A nanobody against a gamma-glutamyl cyclotransferase

The surface covered by this nanobody was a largely helical patch on a gamma-glutamyl cyclotransferase from Hyphomicrobiales, together with the tail of the target chain. It mixed small and hydrophobic side chains with charged ones. Every structure and binding effect described here is a model's plausible estimate, and none was measured.

Target sequence: MINYFAYGSNLCTPRLRARVPGCRVLSAATLTGYALRFHKISKDGSAKCNALATGDHHDVVYGVVFEIPEPEKPALDAAEGLNGGYEQHTVAVRLANGRTLEVVTYIAASTAVGPDVAPYTWYKDFVLAGAGEHALPTEYIARYMAAVPAWLDPDQGREINERRKIKL

Starting nanobody: QVQLVQSGGGLVQAGGSLRLSCAASVRNSPIYRMGWYRQAPGKQRELVADIWYSGSAKYADSGKGRFTISRDNAKNTVYLQMNRLKPEDTAVYYCHARAILQGVYEAWGQGTQVTVSS

The predicted pose of the binder on its target:
């Protein structure tokens, strides 16, 4: 089993499980010294979530640690877009029980981030659904997720398909 | 568990307007999808409109252009503004919500009667 920290749309367990069937929720968790940003530039023209290293101990990213079967690691890498602008990192997170755990996560390459992009509404809705699922702090959700402006995806077929795939 | 408490509804003349409200009892969690269904006597329950947390909305053809769905995420409350009402809009209207717990969880409101007289 591989411990994986999700903080974006993979917070939504049904979405993650559609791609990584054997995933299991281990714990809510926090990643200190990082800030959540919707600034990873995606091939589809929108922004995706990133955990930006700030080095400030007051900055925290909230997320969930999932256990992933080792044979399913390639599917997780594909779902996260490894080498498509995200890089794998090992980070230390604090679990809900107060323990620290080293976990795998995916952080945007510095060359893949930029200003003047926004998430599509369908992507933002998956982030929010997952944040609600795992009861992330209300002020964190409001400030760092809900308040982020989103654009309607100009590709209507993609929007319909993304919302339909996961039967939410 | 999620409880949905509806308000609004009643009797109105054709051409009139009503606003339905539905509040969820869940604290401190976004309900990712909320909406309205209706059921006329002898007919199946049908979607009227639904709305995602982001405000992305879908409308059934029967109410398109006349009905507007909206939500107040701070209150976990969904609204249906119904304008230019017709006798064929007469039905019991049910609030509906979806959340994720261990899988997709659905909740239904108690229903409120809307009656449109000619």
């Amino acid at each position: 089993m591989i411990n994986y920290f999700a903080y974006g749309s993979n917070l939504c367990t049904p979405r993650l499980r559609a791609r990584v069937p054997g995933c299991r929720v281990l714990s809510a968790a926090t990643l200190t010294g990082y800030a959540l940003r919707f600034h990873k530039i995606s091939k589809d023209g929108s922004a995706k979530c990133n955990a930006l290293a700030t080095g400030d101990h007051h900055d925290v990213v909230y997320g969930v640690v999932f256990e992933i079967p080792e044979p399913e690691k390639p599917a997780l890498d594909a779902a996260e877009g490894l080498n498509g602008g995200y890089e794998q990192h090992t980070v230390a997170v604090r679990l809900a029980n107060g323990r620290t755990l080293e976990v795998v996560t995916y952080i945007a390459a510095s060359t893949a981030v930029g200003p003047d992009v926004a998430p599509y509404t369908w992507y933002k809705d998956f982030v929010l659904a997952g944040a609600g699922e795992h009861a992330l702090p209300t002020e964190y959700i409001a400030r760092y997720m809900a308040a982020v402006p989103a654009w309607l995806d100009p590709d209507q077929g993609r929007e319909i398909n993304e919302r339909r795939k996961i039967k939410l | 568990q999620v409880q949905l408490v509806q308000s609004g509804g009643g009797l109105v003349q054709a051409g009139g307007s009503l606003r339905l409200s539905c509040a969820a009892s869940v604290r401190n969690s976004p309900i990712y999808r909320m909406g309205w269904y209706r059921q006329a006597p002898g007919k199946q329950r049908e979607l009227v409109a639904d709305i995602w947390y982001s405000g992305s909305a879908k409308y059934a053809d029967s109410g398109k252009g006349r009905f507007t769905i909206s939500r107040d995420n701070a209150k976990n409350t969904v609204y249906l503004q119904m304008n230019r009402l017709k006798p064929e809009d007469t039905a019991v209207y049910y609030c509906h919500a979806r959340a994720i717990l261990q899988g997709v969880y659905e909740a239904w409101g108690q229903g409120t009667q809307v009656t449109v007289s000619s």

Residues are numbered sequentially along each chain, without an antibody numbering scheme. At the start, the binder's CDR1 reached the target around A129, G132 and the last residue, L168. CDR2 lay along target T121, D125 and L128, and CDR3 extended toward target P14 and E133. Each round altered the working design, meaning the best one found up to that point.

The first round made the substitution R33W in CDR1, where the arginine formed a hydrogen bond to the backbone of target L168. In predicted binding, the variant was severely impaired. The model could not place it on the target with confidence. A long, flexible, positive side chain is well suited to reaching backbone oxygens at the end of a chain, and a rigid indole probably could not do the same job.

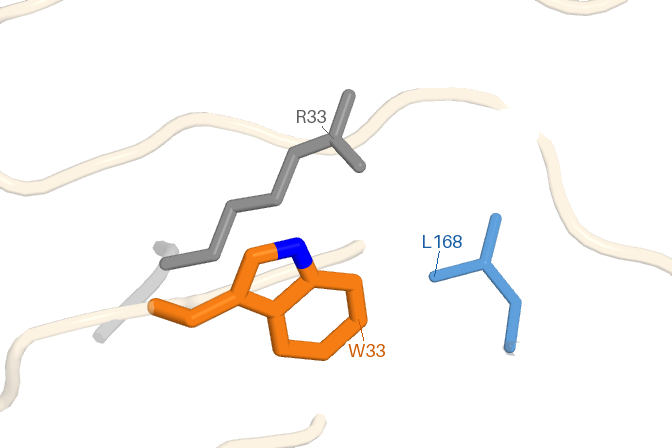
R33W near target L168, with the old side chain in gray, the new one in orange and target residues in blue. These views use one predicted model apiece and draw its polar contacts as dashes; the text counts only contacts that most of the models share.

The second round combined P30I in CDR1 with G103E in CDR3. The proline rested against target G132 and I141, while the glycine had no persistent contact. The pair was flagged as a possible affinity gain and became the working design. I30 touched target G132, E103 found no lasting partner at this stage, and binder N28 lost its backbone hydrogen bond to target T138. These contacts did not explain the gain, and neither substitution could be credited alone.

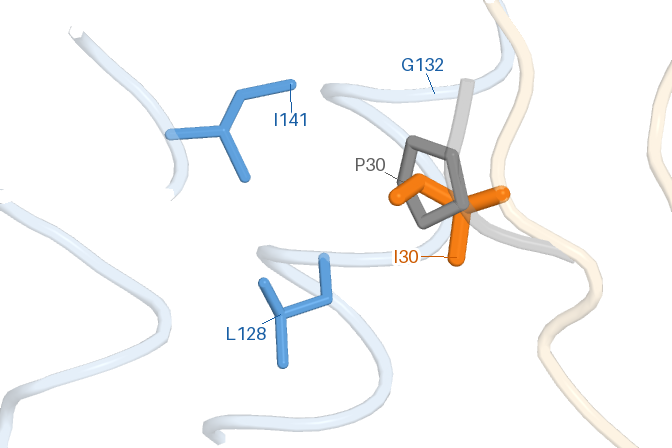
P30I beside target L128, G132 and I141.

Round three tested Y32F in CDR1, at a tyrosine lying against target A129 and L168. Compared with the working design, the variant lost heavily on predicted affinity. No reliable binding arrangement emerged. Only a hydroxyl had been removed, and since it had no evident hydrogen bond to the target, the contacts left the size of the loss unexplained.

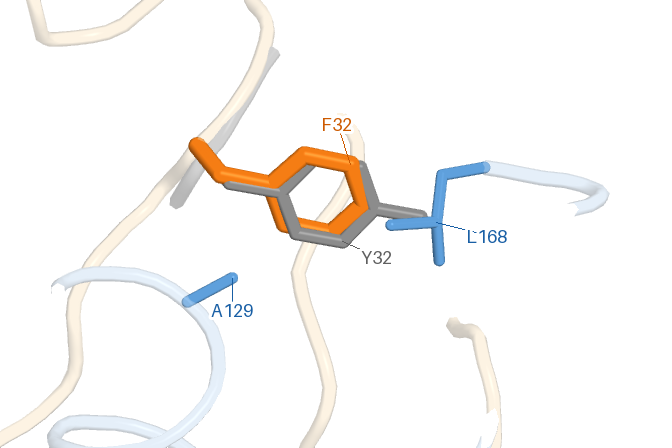
Y32F beside target A129 and L168.

Round four introduced W52L in CDR2, where the tryptophan lay across target D125, R163 and L168. The substitution appeared to leave computed affinity far lower. The position of the binder became uncertain. Leucine is hydrophobic too, but it presumably lacked the broad, flat surface needed to span these residues.

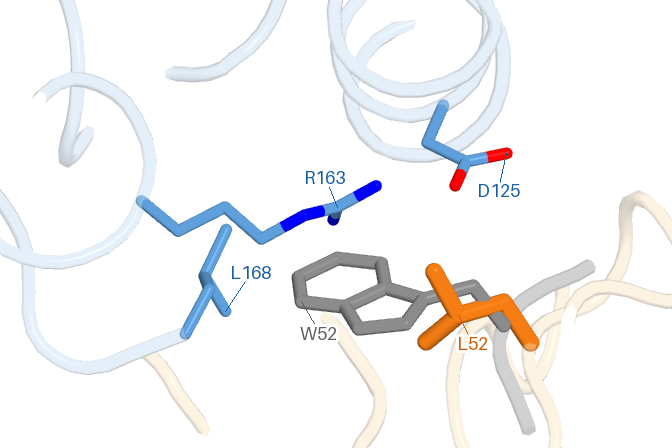
W52L among target D125, R163 and L168.

Round five made R98W in CDR3. In the working design, this arginine leaned on target L168 and donated a hydrogen bond to its backbone. Predicted binding was greatly impaired. W98 only grazed target K167, and binder R33 also lost its bond to L168. New hydrogen bonds, from binder Y32 to the backbone of target K167 and from the backbone of binder Q102 to target R17, did not compensate. The arginines seemed to hold the end of the target chain together, so that replacing one disturbed the other.

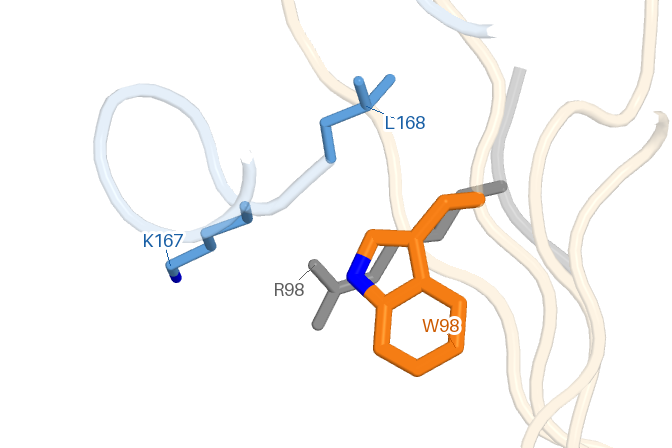
R98W near target K167 and L168.

Round six tried S54N in CDR2. The serine sat against target T121 and hydrogen-bonded to target D125 through both its backbone and its side chain. The model flagged a possible large loss of affinity. It gave no dependable picture of the complex. Asparagine can also donate hydrogen bonds, but its longer side chain may not have fitted a spot where the binder's backbone came so close to the aspartate.

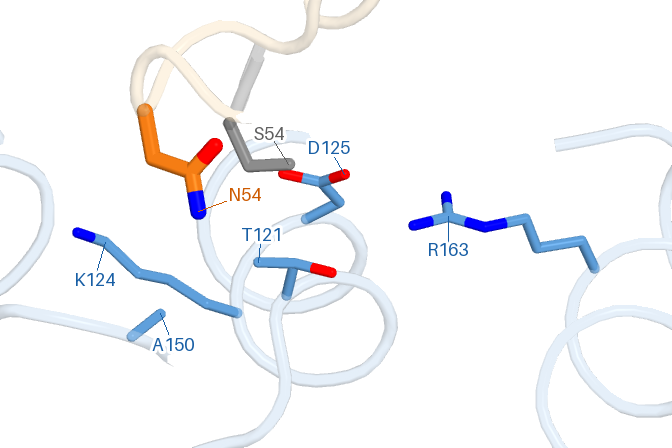
S54N with target T121, K124, D125, A150 and R163.

Round seven tested W52F, again at the tryptophan spanning target D125, R163 and L168. The variant fell far behind the working design in predicted affinity. F52 kept its contacts with D125 and R163 but no longer reached L168, and binder R98 lost its bond to that residue's backbone. Binder I30 and Q102 gained contacts with target I141 and E133, respectively, yet the smaller ring probably left the tail too poorly supported for these to matter.

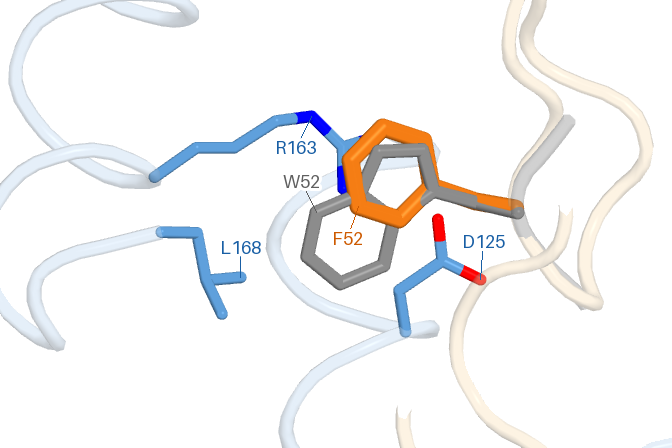
W52F among target D125, R163 and L168.

Round eight made Y53I in CDR2, where the tyrosine rested on target L128. The substitution seemed to leave predicted affinity higher, and it was carried forward. I53 kept the L128 contact, while binder I30 now met target I141 and binder I100 met target A129. A compact aliphatic side chain suits a leucine partner, and it may have let the other loops settle closer to the target.

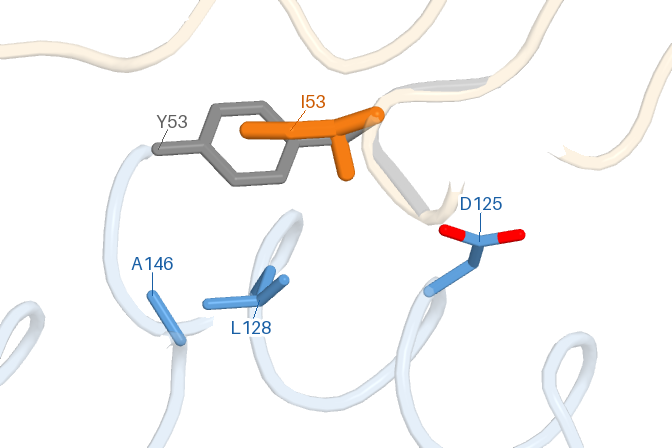
Y53I with target D125, L128 and A146.

Round nine introduced W52Y, replacing the indole that touched target D125, R163 and L168. Modelled binding was badly impaired. Like phenylalanine, tyrosine retained D125 and R163 but missed L168. Binder Y32 gained contacts with target D125 and R163, but binder S29, R33 and S56 lost their hydrogen bonds to target G132, L168 and R163, respectively. A hydroxyl was apparently no replacement for the reach of a fused ring.

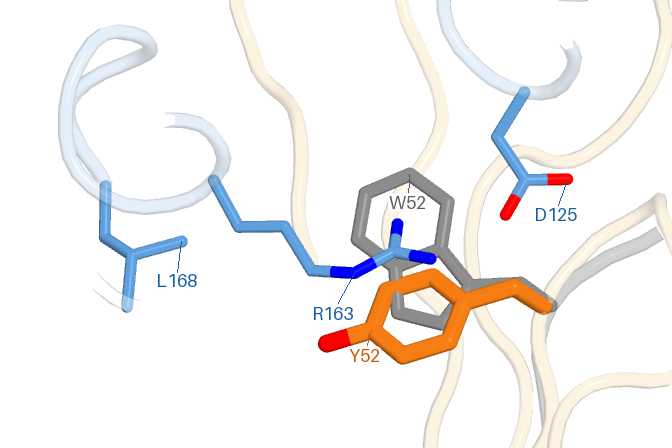
W52Y among target D125, R163 and L168.

Round ten paired Y32W with S54E. The tyrosine had touched target A129 and L168, and the serine had engaged target T121 and D125. The combination was flagged as a possible affinity loss. The binder adopted a different pose, in which W32 hydrogen-bonded to target D125 and lay against L128. E54 formed a salt bridge with target K124, touched V148 and P149, and bonded to the backbone of A150. A longer, acidic side chain would be unwelcome beside D125, which might explain the shift, although the effects of the substitutions could not be separated.

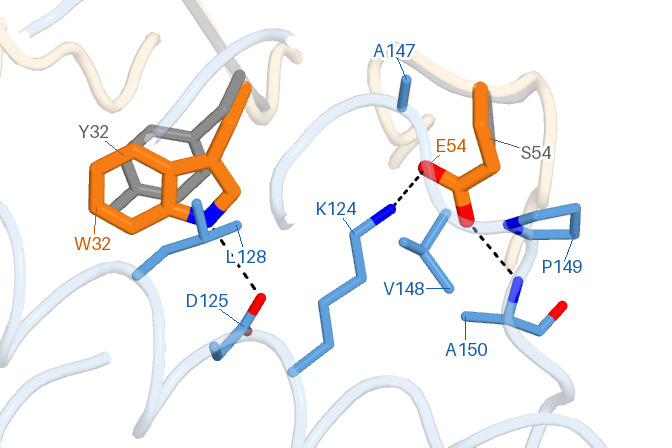
S54E and Y32W, with the old binder laid onto the new pose, near target K124, D125, L128 and A147 through A150.

Round eleven tested R98Y, at the arginine that touched target L168 and bonded to its backbone. Against the working design, the variant lost by a wide margin in predicted affinity. Y98 still touched L168 but made no hydrogen bond to it. Binder R33 and W52 also lost hold of that residue, despite new contacts by binder Y32 and Q102. As with tryptophan, an aromatic ring seemed unable to replace arginine's polar grip.

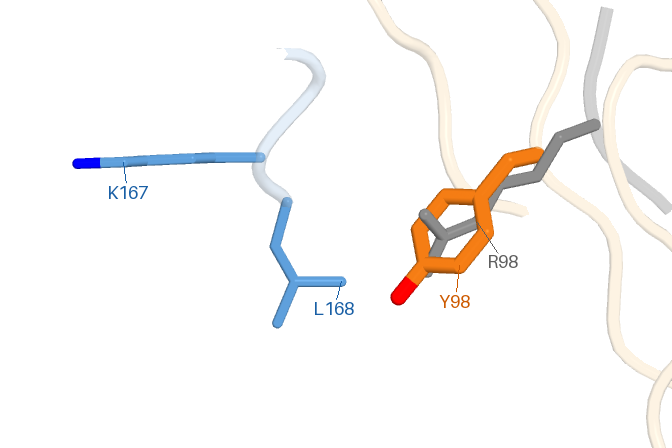
R98Y near target K167 and L168.

Round twelve repeated R33W, now in a design carrying P30I, G103E and Y53I. The arginine was still bonded to the backbone of target L168. The substitution appeared to leave expected affinity much lower. Once again the binder could not be placed reliably, suggesting that the gains elsewhere had not made this arginine dispensable.

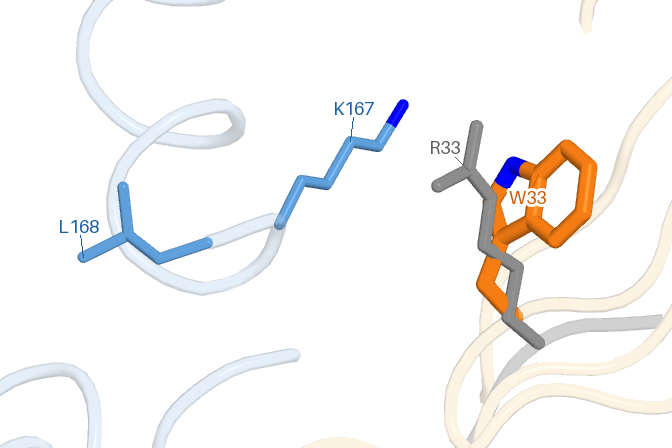
R33W near target K167 and L168.

Round thirteen made Y32N, at the tyrosine adjoining target A129 and L168. Binding was predicted to be impaired. N32 kept these neighbours, but the hydrogen bond from binder R98 moved from the backbone of target L168 to that of K167. Binder S29 lost its bond to target G132, and binder I100 lost touch with target A129. The tyrosine may therefore have helped to position the residues around it.

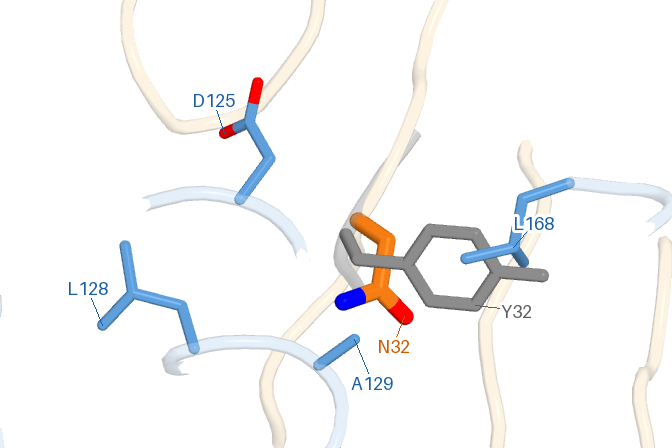
Y32N with target D125, L128, A129 and L168.

Round fourteen tried S56A in CDR2, where the serine hydrogen-bonded to target R163. The model flagged a possible gain in affinity, and the variant became the working design. A56 only brushed target T121, D125 and R163, so the contacts offered no clear reason. A hydrogen bond at the edge of an interface competes with water, and this one may have been worth little.

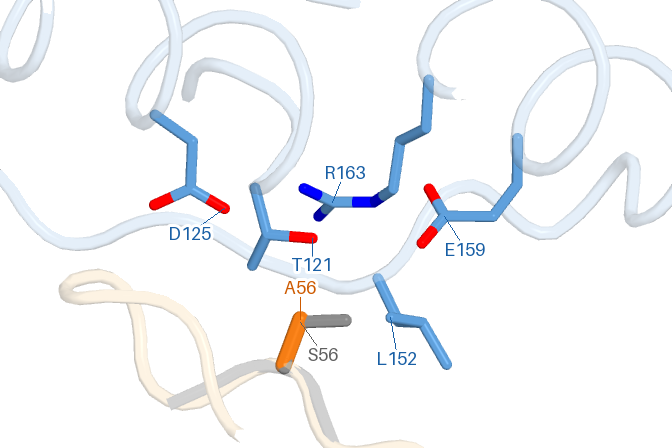
S56A with target T121, D125, L152, E159 and R163.

Round fifteen tested Y32W on its own, replacing the ring that lay against target A129 and L168. The variant trailed the working design badly in predicted affinity. W32 touched target D125 and A129 but not L168. Binder W52 and R98 lost their contact and hydrogen bond with L168, respectively, and binder S29 lost its bond to target G132. The larger ring probably disturbed the fit around the tail.

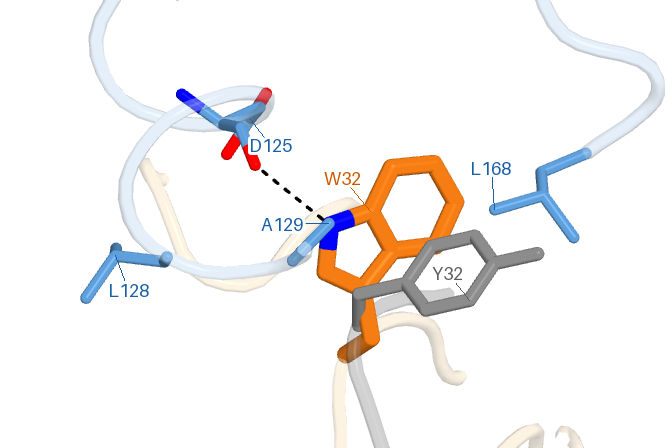
Y32W with target D125, L128, A129 and L168.

Round sixteen made Y32A, at the same tyrosine beside target A129 and L168. It seemed to leave computed affinity far lower. A32 touched only L168, which binder R33 and V104 now also lay against. As with asparagine, binder R98 switched to target K167, and binder S29 and I100 lost target G132 and A129, respectively. Smaller, larger and nearly identical side chains had all fared worse here, suggesting a need for both the shape and the polarity of tyrosine.

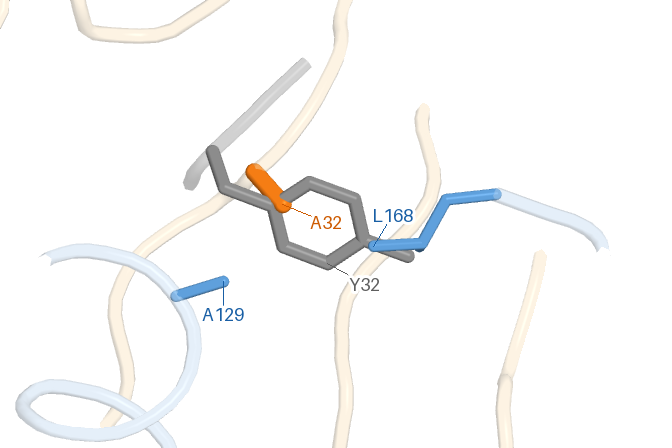
Y32A beside target A129 and L168.

The best design overall came from round fourteen and carried P30I, Y53I, S56A and G103E. It was predicted to bind far better than the starting nanobody, with a confidently modelled interface in which binder E103 now formed a salt bridge with target R17.

Final nanobody: QVQLVQSGGGLVQAGGSLRLSCAASVRNSIIYRMGWYRQAPGKQRELVADIWISGAAKYADSGKGRFTISRDNAKNTVYLQMNRLKPEDTAVYYCHARAILQEVYEAWGQGTQVTVSS

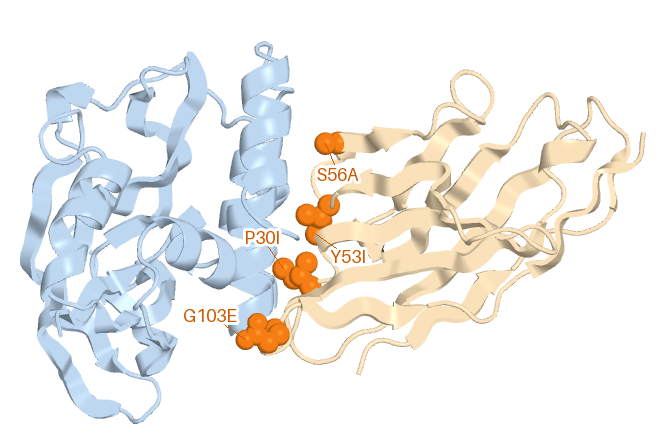
The whole final complex, with the target in pale blue, the binder in pale orange and the side chains that differ from the start as orange spheres.

The predictions favored a binder that held target L168 from several sides. This meant arginines at binder positions 33 and 98 to bond with its backbone, tryptophan at 52 to span it along with target D125 and R163, and tyrosine at 32 against it and target A129. They also favored a small serine at 54 to engage target D125. Around this core, the best design used isoleucines at 30, 53 and 100 against target I141, L128 and A129, respectively, with alanine at 56 and glutamate at 103, although 30 and 103 were only changed together and 100 was never varied. The changes to avoid, by these predictions, were aromatic rings in place of the arginines, smaller side chains at 52, longer ones at 54, and any of the tested replacements for Y32, even when they brought new contacts elsewhere.